The surface that this nanobody covered on bacterial lactaldehyde reductase was made of several helices and their neighbouring loops, with charged and nonpolar side chains lying side by side. All structures and binding outcomes described here were computational predictions, not experimental measurements.

The target sequence was: MLIAANMAGIAFSNAQVGLVHALAHSVGAKFKVHHGLANSILLPACLRYNADACGEIYLNILSALGVNIERIQPDEAGDVLADKIVEFTKKLSLPQKLRDVGVPEKGLKECSEIALSDGAIIYNPKFVTDSTEILRIYQLAW

The starting nanobody was: DVQLQASGGGSVQAGGSLRLSCVASQNLSNLIAMGWYRQVPGSQRERVALIRGGRIKYAGSVEGRFTISRDNAKNSIYLQMNNLKPEDSAVYYCRAIGFPSYWGQGTQVTVSS

Folding the sequences together gives this model.
């Protein structure tokens, strides 16, 4: 509970509101997926997408969670953080995939186009200009 | 679950070469990245080589001596290790990064002076 609450809070602070929120809002609006559940499913995939741009931020989060970051490269910190979130949500028996919560594969393309237009996308550390990148994230999480 | 089977380790004298292989049990077409890591007892695993988005990165200590490659048709990645040094001795693990990520079992490399 405490570690998960800390990880979710840190991940949704200033640096992560954009991409995860935009993607979760789109599938929630289109397919009636609970916003918090959509966030938890999409967060690991978004962390991996941002891994090569957000290393210092993700290392700080890992350090704050008590992880020894001595041998963690900045560009792998997002993958390490994603792994820990998946490990935790599996222990809680939470759904891991968008398909598990009623999102059809054919709906992902429309969701990616809607998410690109979401104002929250501008806060993502990587500049996102193409819904194809968003579709790839959805497909990874589907 | 995907299983990653690493092989090709062994003992070699300093200056020698080894080629490590890592075979996946299933097609890994959805991978974001693949790499090799190594671990000396009592330490954390450290990254040796990574392929992410078509880019290859090496640890500074192995750059110029090690080459990572991938054969998608065989669901395999490789690590060619040349000019081996005693400090390269470790258990080597392959990693497939996706959603979820997977680790191989590891293969021992021992380099004698």
């Amino acid at each position: 509970m405490l570690i998960a609450a800390n990880m979710a809070g840190i991940a949704f602070s200033n640096a992560q509101v954009g991409l995860v929120h935009a993607l979760a809002h789109s599938v929630g609006a289109k397919f009636k997926v609970h916003h918090g559940l959509a966030n938890s499913i999409l967060l690991p995939a978004c962390l991996r997408y941002n891994a090569d741009a957000c290393g210092e931020i993700y290392l700080n989060i890992l350090s704050a969670l008590g992880v020894n970051i001595e041998r963690i490269q900045p560009d792998e910190a997002g993958d390490v953080l994603a792994d820990k979130i998946v490990e935790f949500t599996k222990k809680l028996s939470l759904p891991q995939k968008l398909r598990d919560v009623g999102v059809p594969e054919k709906g992902l393309k429309e969701c990616s186009e809607i998410a690109l237009s979401d104002g929250a996308i501008i806060y993502n550390p990587k500049f996102v200009t193409d819904s194809t990148e968003i579709l790839r994230i959805y497909q990874l999480a589907w | 679950d995907v299983q990653l089977q690493a092989s090709g380790g062994g003992s070699v004298q300093a200056g020698g070469s080894l080629r490590l292989s890592c075979v996946a049990s299933q097609n890994l077409s959805n991978l974001i990245a693949m790499g090799w890591y190594r671990q000396v007892p009592g330490s954390q695993r450290e990254r040796v080589a990574l392929i992410r988005g078509g880019r290859i990165k090496y640890a500074g200590s192995v750059e110029g001596r090690f080459t990572i490659s991938r054969d998608n048709a065989k669901n395999s990645i490789y690590l060619q290790m040349n000019n081996l040094k005693p400090e390269d001795s470790a258990v080597y693990y392959c990693r497939a990064i996706g959603f979820p990520s997977y680790w191989g079992q590891g293969t021992q490399v021992t380099v004698s002076s």

Residues are numbered sequentially along each chain, without an antibody numbering scheme. Each design was made from the best one so far, which we will call the parent, and mutations were always in the binder.

We begin with Arg52→Tyr/Arg95→Tyr, in the binding loops CDR2 and CDR3. The starting nanobody had no reliable placement on the target, so neither arginine had known partners. The design scored below the parent. It could not be placed reliably either, leaving no contacts to explain the loss.

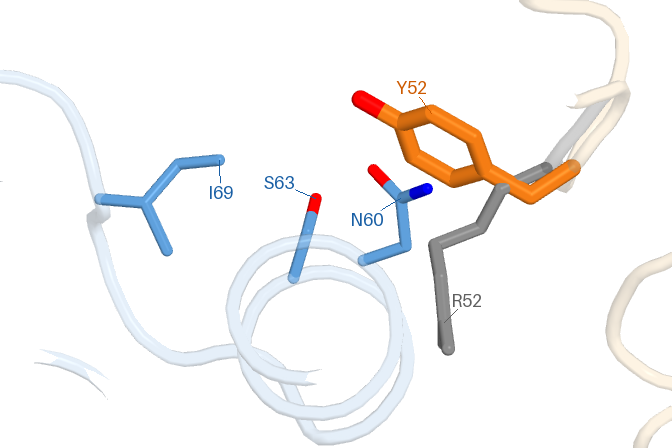
Arg52→Tyr is shown near target Asn60, Ser63 and Ile69, with the old binder laid onto the new pose, the old side chain gray, the new one orange and target residues blue. In every panel, a dashed line is a polar contact in that particular model; a bond that most other predictions lack is treated as absent in the text.

Ile32→Val/Arg52→Gly shortened a CDR1 side chain and removed one from CDR2, again with no known contacts to lose. This design came out behind in the prediction. Its position remained uncertain, and the starting sequence stayed as the parent.

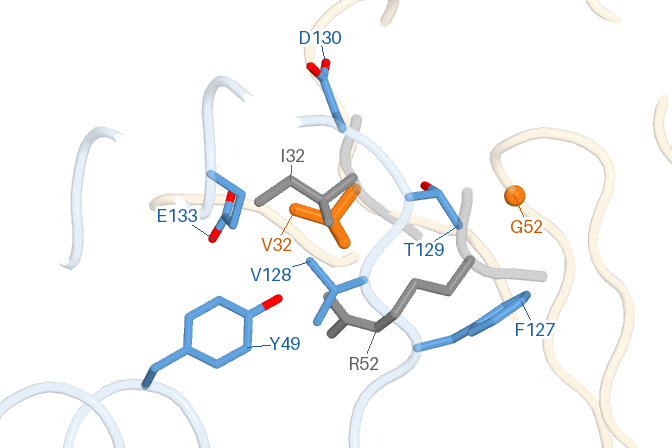
Ile32→Val/Arg52→Gly is shown near target Tyr49, Phe127, Asp130 and Glu133, with the old binder laid onto the new pose.

Arg95→Asn/Phe99→Tyr/Pro100→Ala changed three CDR3 residues that had no established partners. It scored far above the parent and took its place. The model now settled on a pose, in which binder Tyr99 lay against target Pro44, Val86, Gln96 and Ala141. Its hydroxyl hydrogen-bonded to the backbone of target Ile41 and Gln96, and its own backbone bonded to target Arg48.

Binder Asn95 made no lasting contact, and Ala100 only grazed the surface. Tyrosine was thus the likeliest contributor, since it can fill a largely nonpolar pocket while reaching backbone groups that phenylalanine cannot satisfy. Removing the proline may also have freed the loop, however, and the mutations were not tested separately.

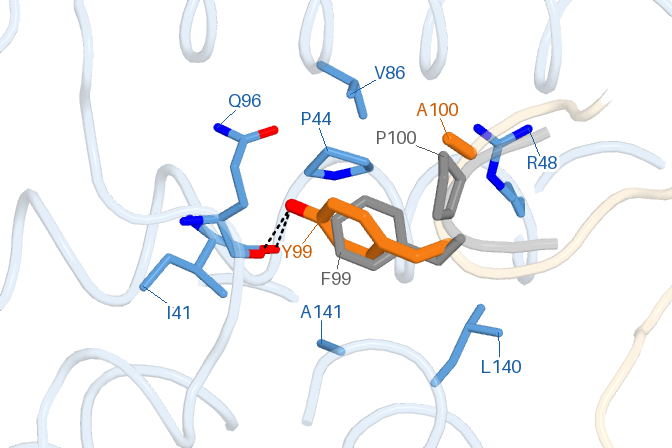
Phe99→Tyr/Pro100→Ala is shown with target Ile41, Pro44, Arg48, Val86, Gln96 and Ala141.

Next came Ile32→Pro/Ile97→Leu/Ser101→Pro. Binder Ile32 had rested against target Arg48 and Leu140, and binder Ile97 against target Arg48 and Asp79. The serine had hydrogen-bonded to target Asp83 through both side chain and backbone. The combination was expected to reduce affinity greatly, and the pose became unreliable. Proline has neither a hydroxyl nor a backbone NH, so it probably broke the link to the aspartate, and it may have distorted both loops.

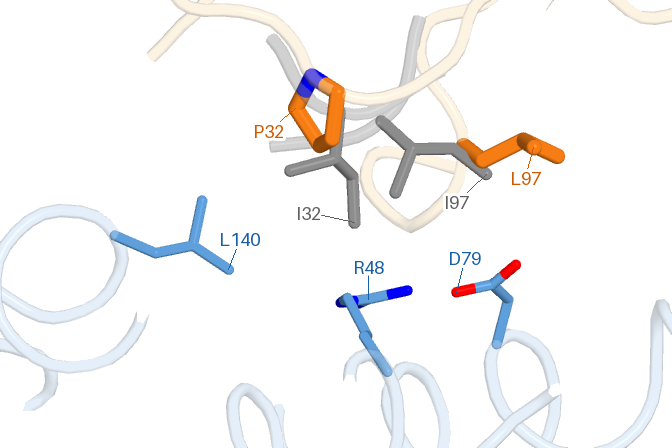
Ile32→Pro/Ile97→Leu is laid onto the parent's pose beside target Arg48, Asp79 and Leu140.

Tyr99→Ser/Ser101→Tyr exchanged the residue in the pocket with the one bonded to target Asp83. The prediction put it far behind, with no dependable placement. Serine was presumably too small for the pocket, and a tyrosine two positions along did not make up for it.

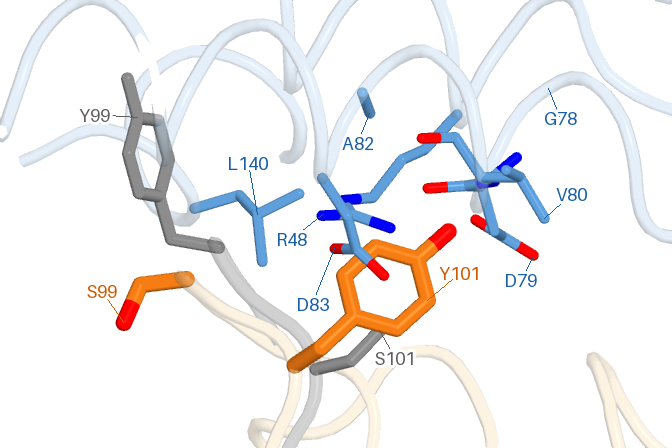
Tyr99→Ser/Ser101→Tyr is laid onto the parent's pose near target Arg48, Asp79, Asp83 and Leu140.

Asn30→Asp/Gly98→Asp added two negative charges. The asparagine had no regular partner, while the glycine's backbone had bonded to target Arg48. This design scored about level with the parent, which was kept. Binder Asp30 found no steady partner, and Asp98 only brushed target Arg48 and Leu140. Binder Ser101 lost its backbone bond to target Asp83, while binder Tyr99 gained contact with target Lys97 and Leu140, so gains and losses may have cancelled.

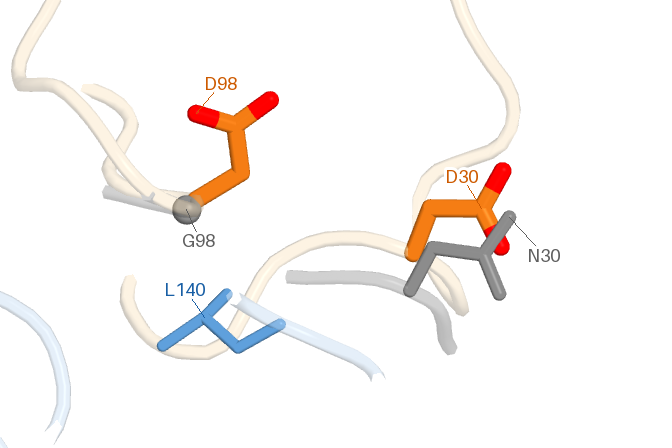
Asn30→Asp/Gly98→Asp is shown with target Leu140.

Arg52→Phe/Gly98→Phe replaced that same glycine, along with an arginine that had formed a salt bridge with target Asp79 and a hydrogen bond to the backbone of target Arg48. It scored far below the parent and had no clear pose. Phenylalanine can make neither of the arginine's polar interactions, which may explain the loss, although the second ring could also have crowded the interface.

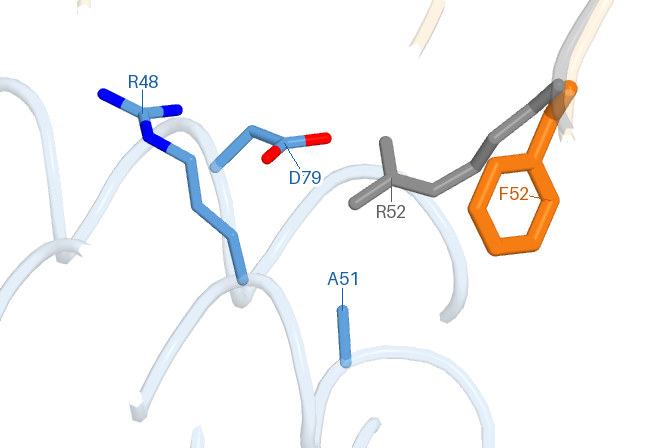
Arg52→Phe is laid onto the parent's pose beside target Arg48, Ala51 and Asp79.

In Lys57→Pro/Gly98→Leu, the glycine changed together with a CDR2 lysine that had formed a salt bridge with target Asp75. The pair was expected to enhance affinity greatly, and this became the parent. Binder Pro57 hardly reached target Asp75, and binder Leu98 kept the backbone bond to target Arg48. Binder Tyr99 gained contact with target Leu140 but lost its hydrogen bond to target Gln96, and the backbone bond from binder Ser101 also went.

These contacts did not explain so large a gain. Replacing a glycine and introducing a proline both restrict a backbone, so one or both loops may have been held closer to their bound shape.

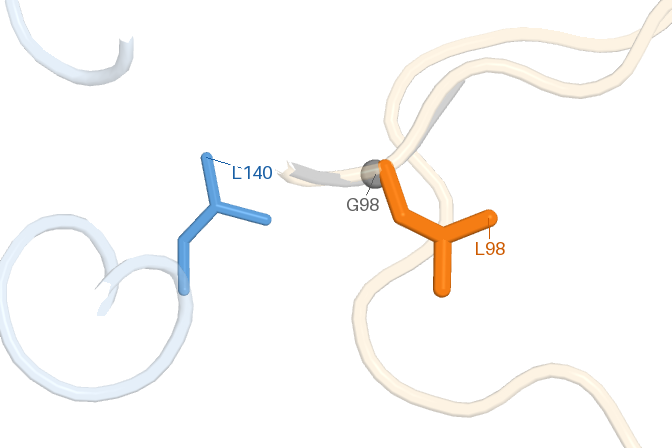
Gly98→Leu is shown beside target Leu140.

Tyr99→Trp/Ser101→Val enlarged the ring in the pocket and removed the hydroxyl bonded to target Asp83. It came out far behind in the prediction. The tryptophan lay only against target Lys97 and Leu140, suggesting that it did not fit where tyrosine had, and the valine made only glancing contact. Binder Leu98 lost its bond to target Arg48, and the framework contacts rearranged around target Arg71, Gln73 and Glu76.

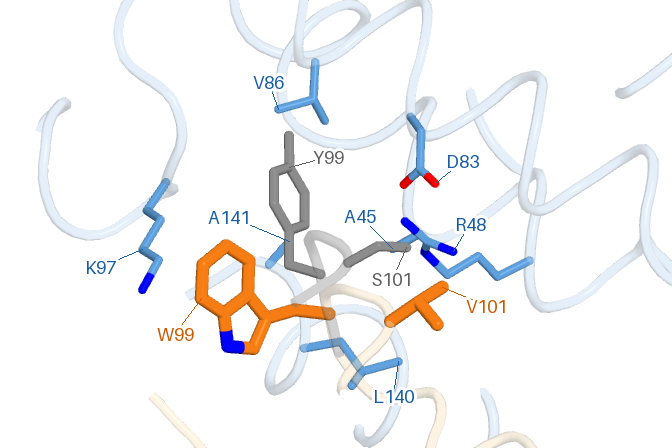
Tyr99→Trp/Ser101→Val is shown with target Arg48, Asp83, Val86, Lys97 and Leu140.

Leu98→Gly/Ala100→Pro restored two starting residues. The leucine's backbone had bonded to target Arg48, and the alanine had lightly touched target Arg48 and Val86. The design scored far below the parent and lost its defined pose. Glycine had allowed such a pose earlier, which cast suspicion on the proline, perhaps because it bent the loop beside binder Tyr99.

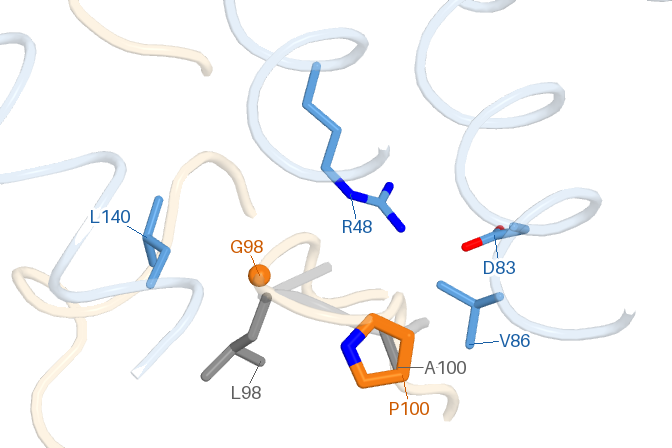
Leu98→Gly/Ala100→Pro is shown with target Arg48, Asp83, Val86 and Leu140.

Asn30→Asp/Asn95→Arg replaced two asparagines, the first skimming target Gln139 and Leu140 and the second without a stable partner. This design came out ahead in the prediction, and both mutations were carried forward. Binder Asp30 made no lasting contact, whereas the restored Arg95 formed a salt bridge with target Asp83. That attraction plausibly outweighed its closeness to the positive charge of target Arg48. It also suggested that removing this arginine had not driven the earlier CDR3 gain.

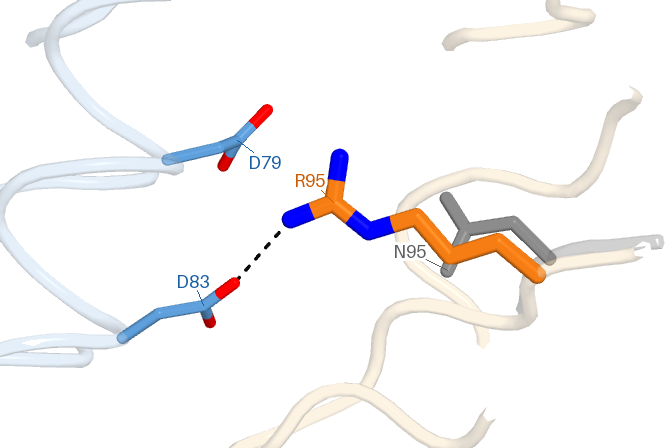
Asn95→Arg is shown with target Asp79 and Asp83.

Tyr99→Asp/Ser101→Glu put acids in place of the pocket tyrosine and the serine bonded to target Asp83. It was expected to reduce affinity sharply, and no trustworthy pose emerged. The likely costs were burying a charge among nonpolar residues and setting another against an aspartate.

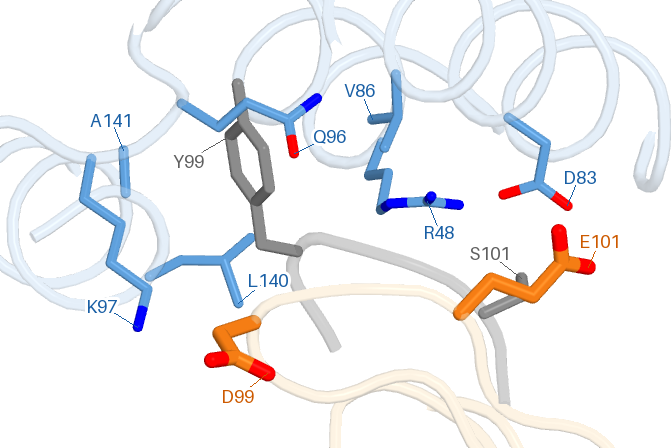
Tyr99→Asp/Ser101→Glu is laid onto the parent's pose near target Arg48, Asp83, Val86 and Gln96.

Then came Asp30→Val/Arg55→Leu/Ile97→Val. The aspartate had been free of steady contacts, the CDR2 arginine had paired with target Asp75, and the isoleucine had leaned on target Arg48 and Asp79. The result scored below the parent. Neither Val30 nor Leu55 of the binder held a contact, and its Val97 reached only target Arg48. The missing salt bridge and reduced packing could each have contributed.

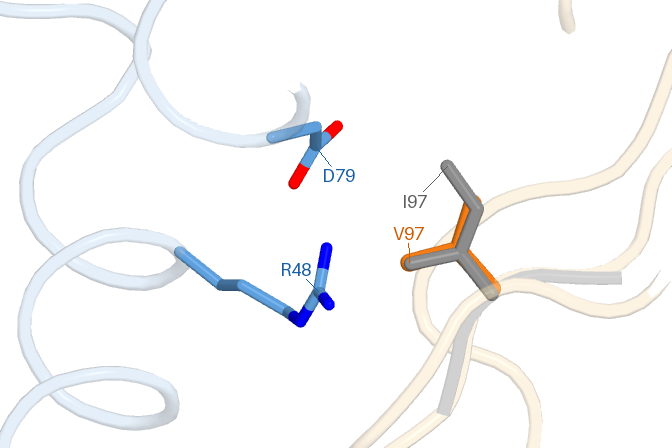
Ile97→Val is shown with target Arg48 and Asp79.

Arg52→His/Tyr99→Leu altered the arginine paired with target Asp79 and the tyrosine bonded to the backbone of target Ile41. The prediction left it far behind, without a settled position. Histidine is shorter than arginine and mostly neutral, and leucine has no ring or hydroxyl, so both attachments were probably weakened.

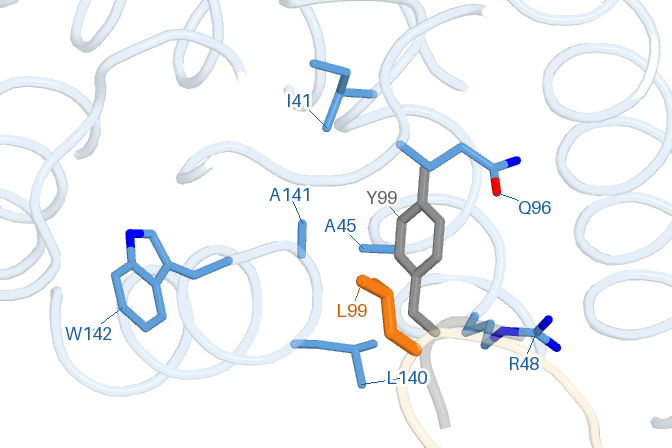
Tyr99→Leu is laid onto the parent's pose among target Ile41, Arg48, Gln96, Leu140 and Ala141.

Arg55→Tyr/Leu98→Val replaced an arginine paired with target Asp75 and a leucine that, in this parent, both bonded to target Arg48 and rested on target Leu140. These mutations were expected to reduce affinity. The tyrosine lay against target Asp75 and hydrogen-bonded to it, while the valine kept the backbone bond but fell short of target Leu140. New contacts between binder Gln44 and target Arg71 apparently did not repay the lost charge pairing and packing.

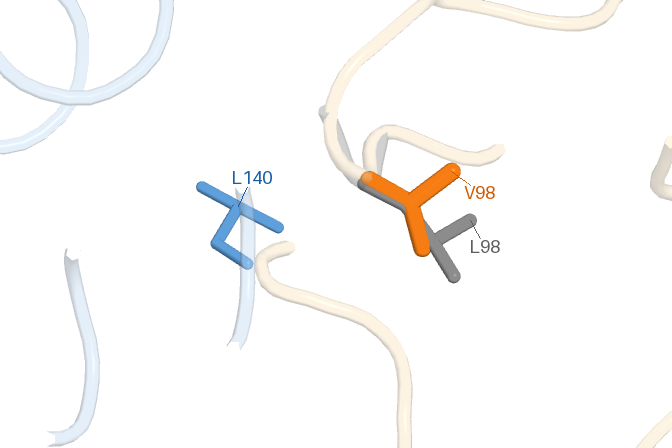
Leu98→Val is shown beside target Leu140.

Leu98→Pro/Tyr99→Gln/Ser101→Tyr rewrote the stretch that had engaged target Arg48, the pocket and target Asp83. It scored far below the parent. The nanobody shifted, bringing its Pro98 against target Asp79, Val80 and Asp83, and its Leu31 against target Tyr49, Ile137 and Leu140. The new glutamine and tyrosine found no stable partners, and framework contacts with target Asn68 and Arg71 disappeared. The altered stretch had probably been holding the binder in position.

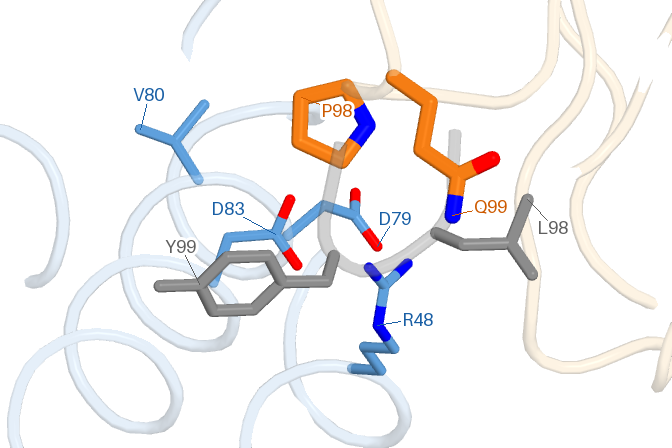
Leu98→Pro/Tyr99→Gln is shown near target Arg48, Asp79, Val80 and Asp83, with the old binder laid onto the new pose.

The best design overall was therefore the one produced by Asn30→Asp/Asn95→Arg. It differed from the start by Asn30→Asp/Lys57→Pro/Gly98→Leu/Phe99→Tyr/Pro100→Ala, scored far above it, and had a confidently predicted interface.

Its sequence was: DVQLQASGGGSVQAGGSLRLSCVASQNLSDLIAMGWYRQVPGSQRERVALIRGGRIPYAGSVEGRFTISRDNAKNSIYLQMNNLKPEDSAVYYCRAILYASYWGQGTQVTVSS

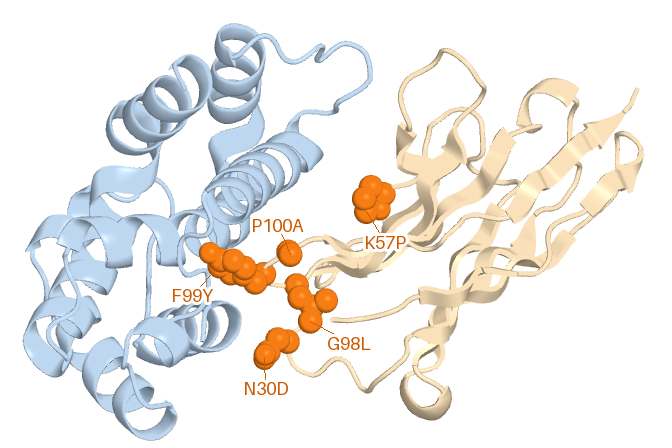
The whole final complex is shown with the target pale blue, the binder pale orange and the side chains that differ from the start as orange spheres.

So what did this target want from a binder? The predictions favored a CDR3 built around Tyr99, with its ring among target Pro44, Val86, Leu140 and Ala141 and its hydroxyl at the backbone of target Ile41. Around it, they favored binder Ile97 and Leu98 for packing, alanine at 100, and a small hydrogen-bonding serine at 101 facing target Asp83. Binder Ile32 added packing against target Arg48 and Leu140.

On the acidic part of the surface, the preferred design set binder Arg52, Arg55 and Arg95 against target Asp79, Asp75 and Asp83, respectively. Its framework added salt bridges from Arg47 to target Asp75 and from Glu46 to target Arg71. Not every charge pair was needed, since binder Lys57 gave way to proline in a large predicted gain.

The predictions argued against replacing binder Tyr99 or Ser101, removing the arginines at 52 and 55, or putting proline at 98, 100 or 101. Because every design carried more than one mutation, these preferences were firmer for the combinations than for any single residue.